# Nanobody mutations at the interface with a *Micromonospora* SMI1/KNR4 family protein

Target, an SMI1/KNR4 family protein from *Micromonospora*: MAASSVPLTTVLPVTDDRRALPPALSEAHEVGFDYRDGAGVDFEPYPDFLDAGETAEWWRAWTGNAELDGSEFRVFGQDGTGGLAAFWLVRDGEPIERQPVVFLGSEGEMGVVAQNLWAYLWLLADGFGPWEATAYPDHEHEPRMDGRLTEIAERWAPSQRRSASEVIAAAREEFPGFEELIDSMCR

Starting nanobody, numbered sequentially along the chain: QVQLQESGGGLVQAGGSLRLSCAASGSISSFAAVGWYRQAPGKLRELVAAILKSGNLIYADSVKGRFTISRDNAKNTVYLQMNSLKAEDTAVYYCNALAYTSESNGKYWGQGTQVTVSS

All structures and outcomes were computed rather than measured, so every effect on binding should be read as a prediction.

## CDR2 and the end of CDR3

Trial 1 introduced L52Y and Y59R, and predicted affinity fell sharply as a result. In the parent sequence, here the starting design, binder Leu52 lay against target Met185, and Tyr59 grazed target Arg187. The variant could not be placed reliably on the target. Tyrosine may have been too bulky beside Met185, or the new arginine may have been repelled by Arg187. Both mutations were discarded.

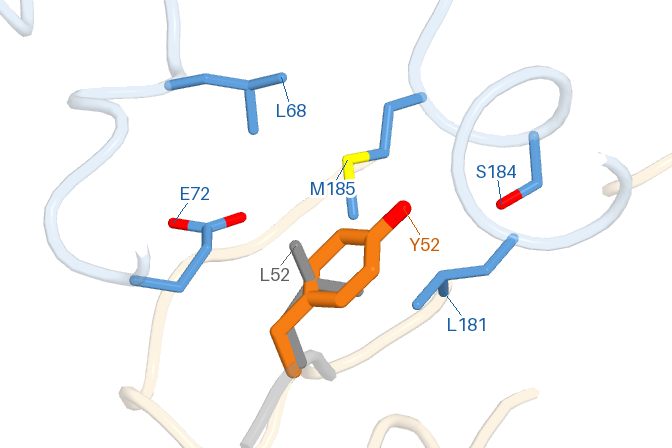
L52Y laid onto the parent's pose near target Leu181, Ser184 and Met185, with the old side chain gray, the new one orange and target residues blue. In every panel, a dashed line is a polar contact in that particular model; the text follows the consensus of the predictions, so the two can differ.

Trial 2, comprising N56S, L57T and K107E, was a predicted improvement on the parent sequence. Shortening binder residue 56 reduced its packing against target Leu68 to a light touch, while Thr57, like the leucine before it, only brushed target Glu67. K107E replaced a salt bridge to target Glu180 with a pairing of like charges, and binder Lys53 lost its hydrogen bond to the target's Val90 backbone. These contacts did not explain the gain. All three mutations were carried forward.

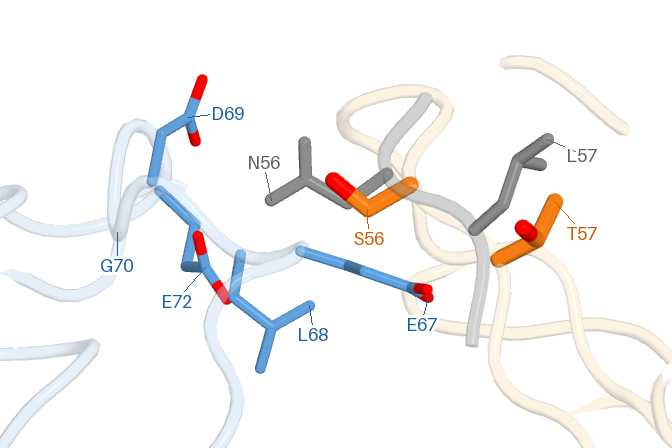
N56S and L57T beside target Glu67, Leu68 and Asp69.

In trial 3, E107V alone gave better modeled binding than the parent sequence. Binder Glu107 had held a negative charge close to target Glu180, whereas the neutral valine made light contact with target Pro176 and Gly177. Relief of electrostatic repulsion was the likely benefit, perhaps helped by the small nonpolar contact. Val107 was retained.

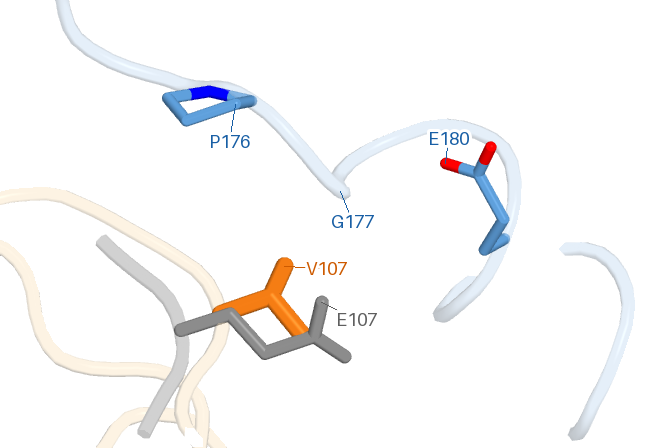
E107V near target Pro176, Gly177 and Glu180.

## Around target Trp88, Val90 and Leu68

After A32I and N105Y in trial 4, predicted binding deteriorated markedly. Binder Ala32, in CDR1, had sat at the edge of target Trp88 and Val90, and Asn105, in CDR3, had just reached target Glu174. Both mutations added bulk, which may have crowded the interface, but the variant had no dependable binding geometry in which to check this. Neither was kept.

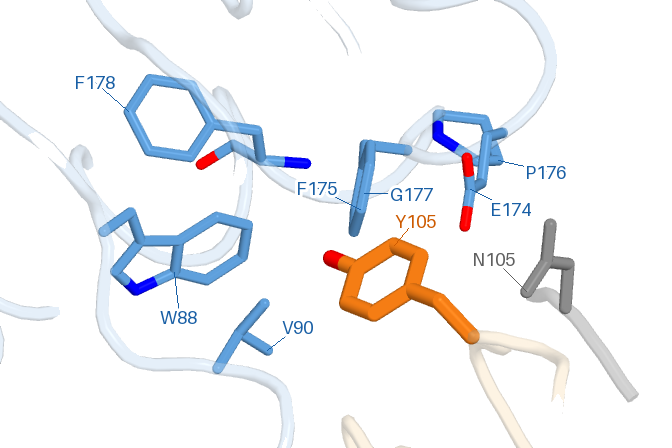
N105Y near target Glu174, Phe175 and Pro176.

Trial 5 combined A33F, K53R and V107L, which resulted in a large loss of computed affinity. Binder Ala33 had rested directly against target Leu181, Lys53 had lain along target Val90 and formed a salt bridge with Asp92, and Val107 had skimmed target Pro176 and Gly177. K53R preserved the charge and V107L the nonpolar character, so a phenyl ring in a space fitted to a methyl group was a plausible cause, though not an isolated one. The modeled complex was uncertain, and the set was rejected.

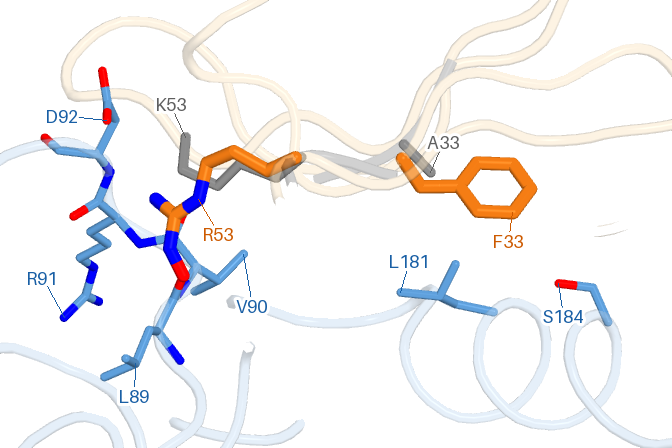
K53R and A33F with target Val90, Asp92 and Leu181.

Trial 6, with I58M, Y100T and G106N, was a major predicted regression from the parent sequence. Binder Tyr100 had nestled against target Trp88, Val90 and Phe175 and formed a hydrogen bond to the Pro176 backbone. Threonine could hardly have covered the same hydrophobic surface. Binder Ile58, which had contacted target Ser184 and Met185, also became more flexible, and position 106, which had no lasting contact, lost the backbone freedom of glycine. No reliable arrangement emerged, and the parent sequence stood.

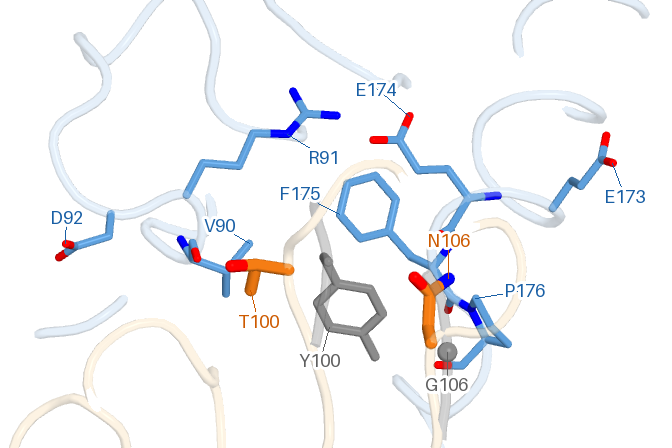
Y100T and G106N laid onto the parent's pose near target Val90, Glu174, Phe175 and Pro176.

In trial 7, the K53I, N105S and V107E variant was predicted to be far worse than the parent sequence. The mutations removed the charge with which binder Lys53 had paired with target Asp92, shortened Asn105 beside target Glu174, and restored the glutamate that had earlier sat near target Glu180. Renewed repulsion may have contributed, but Glu107 had been tolerated in trial 2 and seemed insufficient alone to explain so large a drop. The variant's position on the target was unresolved, and it was set aside.

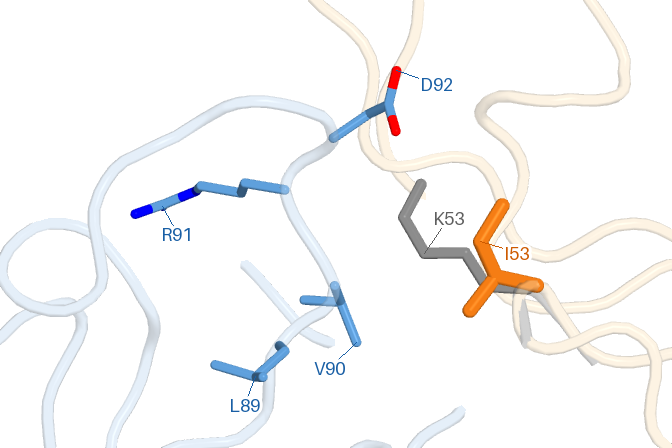
K53I laid onto the parent's pose beside target Val90 and Asp92.

Modeled binding worsened greatly after S56R, Y100L and N105L in trial 8. Leucine kept binder position 100 hydrophobic but lacked the flat ring and hydroxyl that tyrosine had presented to the target's Trp88, Val90 and Phe175 patch. The other mutations put a long cation where Ser56 had grazed target Leu68 and a nonpolar group beside target Glu174. Any of these could have contributed, and the new contacts could not be established. None was carried forward.

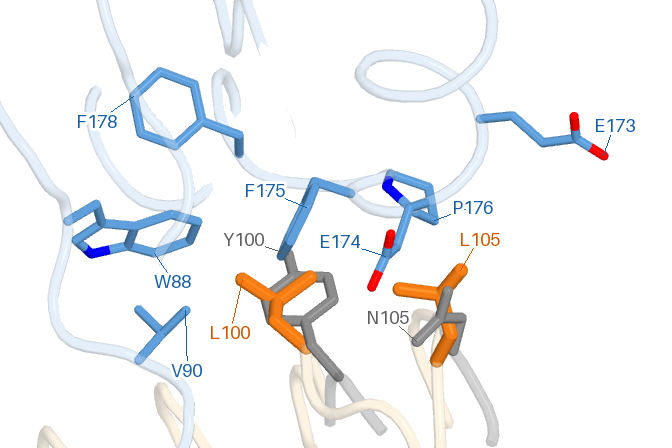
Y100L and N105L laid onto the parent's pose near target Trp88, Val90, Glu174 and Phe175.

Trial 9 introduced S56G, Y59F and G106E, and predicted affinity consequently dropped steeply. Binder Ser56 and Tyr59 had only marginal contacts, with target Leu68 and Arg187 respectively, and Gly106 had no persistent one, so the parent's contacts did not account for the loss. Adding a glycine to CDR2 and removing one from CDR3 may have altered the loops, and another carboxylate may have suited this acidic surface poorly. The variant had no well-defined placement and was discarded.

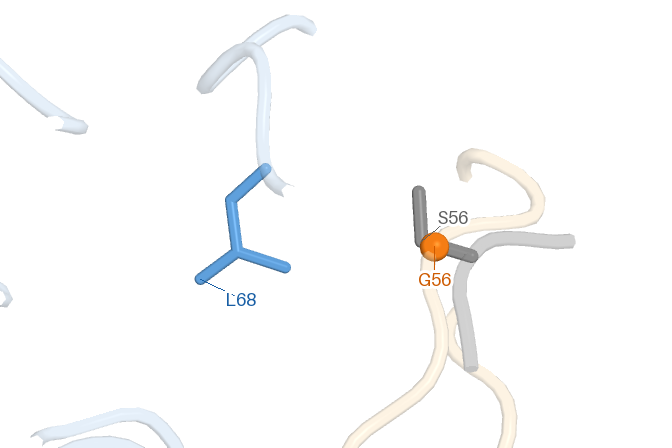
S56G beside target Leu68.

## Along the target helix bearing Leu181 and Met185

Trial 10, the single mutation L98S, marked a large predicted regression from the parent sequence. Binder Leu98, at the base of CDR3, had pressed against target Gly177 and Leu181, whereas serine maintained no contact with the target. With nothing else changed, the loss belonged to this position, and it suggested that a short polar side chain left a needed hydrophobic contact unfilled. Leu98 stayed in place.

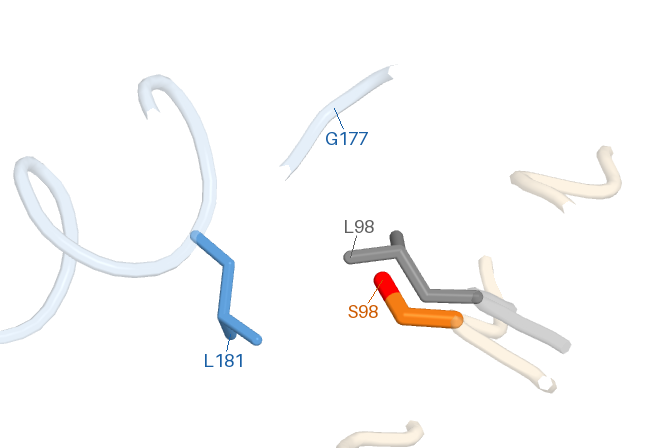
L98S opposite target Gly177 and Leu181.

In trial 11, A32S with L52Y gave far poorer computed binding than the parent sequence, with no trustworthy model of the complex. Serine added a hydroxyl where binder Ala32 had bordered the hydrophobic Trp88 and Val90 of the target, and tyrosine again displaced Leu52 from target Met185. L52Y had now accompanied a large loss alongside different partners, which pointed to limited room for an aromatic ring without proving it. Both mutations were dropped.

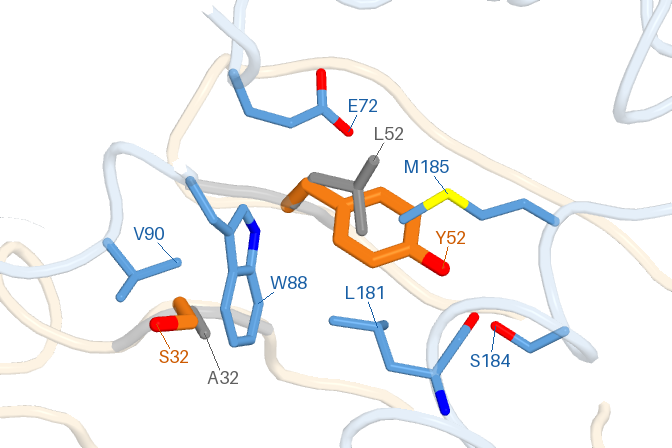
L52Y and A32S laid onto the parent's pose near target Trp88, Val90, Leu181 and Met185.

Predicted binding deteriorated severely after S56Y, I58V and Y100A in trial 12. Alanine removed the ring that binder Tyr100 had set against target Trp88, Val90 and Phe175, and valine shortened the side chain facing target Ser184 and Met185. A large ring also replaced Ser56 near target Leu68. Reduced hydrophobic packing was a reasonable explanation, although the variant could not be positioned with confidence. The parent sequence was unchanged.

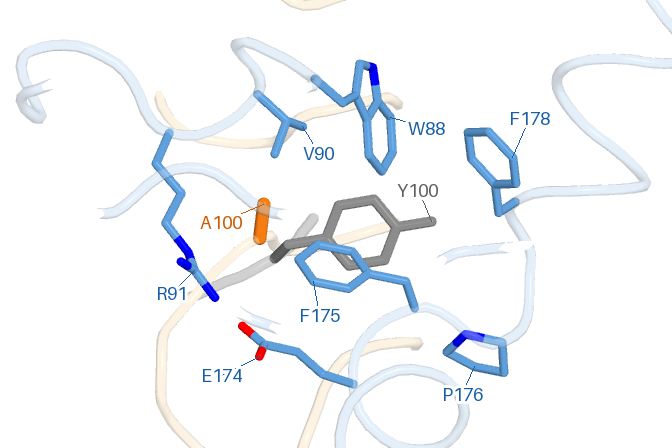
Y100A near target Trp88, Val90 and Phe175.

## The Asp92 loop and the surface facing CDR3

Trial 13 combined K53I, S56N and S102E, and predicted affinity rose as a result. Binder Ile53 gave up the salt bridge to target Asp92 but still lay against Val90 and Asp92. Asn56, a return to the starting residue, formed a hydrogen bond to target Asp69, which the shorter serine had not done. Glu102, like Ser102, had no persistent contact, while framework Asp61 regained a salt bridge with target Arg187. The new polar contacts may have supplied the gain, but no mutation could be credited alone. The result also showed that K53I, part of the loss in trial 7, was acceptable in another combination. All three were carried forward.

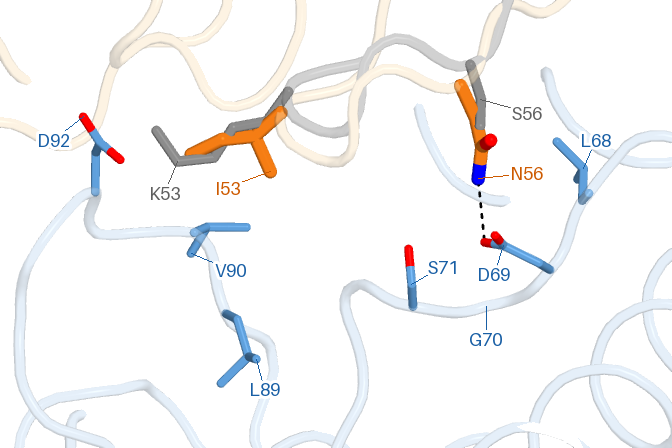
K53I and S56N with target Leu68, Asp69, Val90 and Asp92.

Trial 14, comprising S30N and Y100I, was a steep predicted regression from the parent sequence. Binder Ser30, in CDR1, had lain against target Asp92, and Tyr100 had retained its hydrophobic contacts and its hydrogen bond to the target's Pro176 backbone. The variant yielded no credible placement. Isoleucine thus joined threonine, leucine and alanine at position 100 in variants with large losses, suggesting that hydrophobicity alone could not replace tyrosine. Neither mutation was retained.

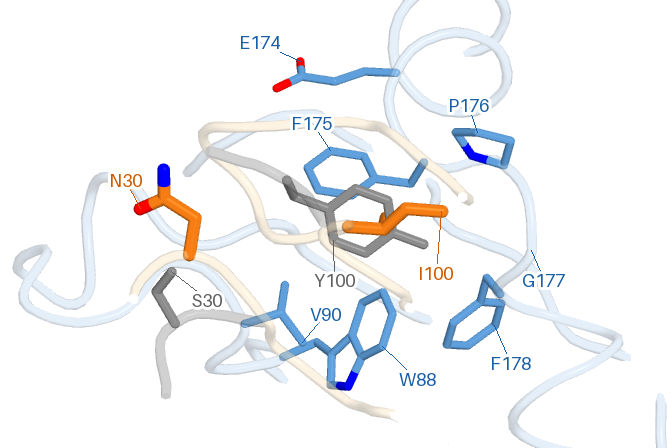
Y100I and S30N laid onto the parent's pose near target Trp88, Val90, Phe175 and Pro176.

In trial 15, L98F with A99V was predicted to bind better than the parent sequence. Binder Phe98 preserved the leucine's contacts with target Gly177 and Leu181 and extended to Glu180. Val99, like Ala99, made no sustained contact. Binder Tyr100 gained packing against target Pro176 as Val107 lost it, and Glu102 came near the like-charged target Glu94. Fuller coverage by the phenyl ring would fit both this gain and the loss with L98S, although Val99 may have helped by shaping the loop. Both mutations were kept.

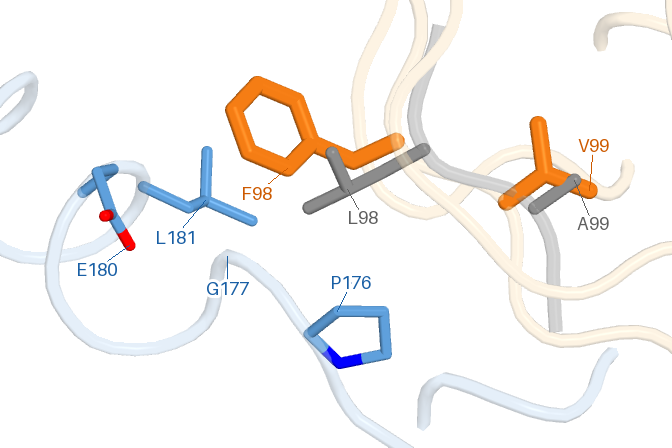
L98F and A99V near target Pro176, Gly177, Glu180 and Leu181.

## The interface as a whole

The trial 15 variant was the best design overall, with a confidently modeled interface and far better predicted binding than the start. Its net mutations were K53I, L57T, L98F, A99V, S102E and K107V.

Final sequence: QVQLQESGGGLVQAGGSLRLSCAASGSISSFAAVGWYRQAPGKLRELVAAILISGNTIYADSVKGRFTISRDNAKNTVYLQMNSLKAEDTAVYYCNAFVYTEESNGVYWGQGTQVTVSS

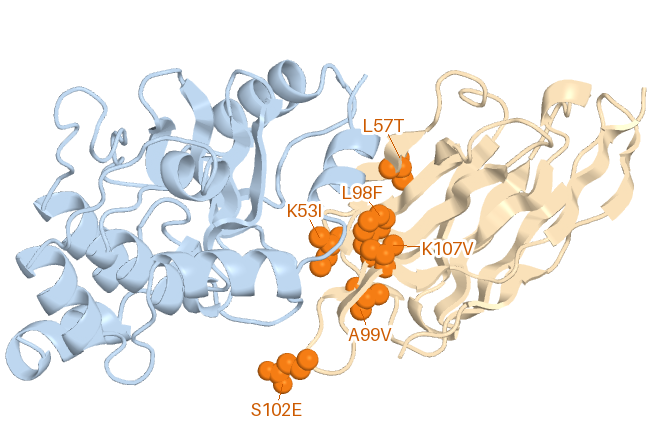
The final complex, with the target pale blue, the binder pale orange and side chains that differ from the start shown as orange spheres.

The predictions favored a hydrophobic center built on CDR3. Position 98 called for a large nonpolar side chain against target Gly177 and Leu181, with phenylalanine in the best design. Position 100 appeared to need tyrosine, which covered target Trp88, Val90, Phe175 and Pro176 and hydrogen-bonded to the backbone, although it was never mutated alone and no other aromatic residue was tried. Around them, the favored binder kept the small Ala32 and Ala33 against target Val90 and Leu181, and the aliphatic Leu52 and Ile58 against Met185. Ile53 sufficed beside target Val90 and Asp92, without a positive charge.

At the rim, the favored design used polar partners. Binder Asn56 and Tyr59 made hydrogen bonds to target Asp69 and Arg187, and binder Asp61, Lys64 and Glu102 formed salt bridges with target Arg187, Glu67 and Arg98, respectively. Some like-charge proximity was tolerated there, but at position 107, near target Glu180, neutral valine was preferred to glutamate. The predictions argued most directly against that glutamate and against a small polar residue at 98. On evidence from combined mutations, they also disfavored removing the ring at 100 and adding bulk at 32, 33 or 52.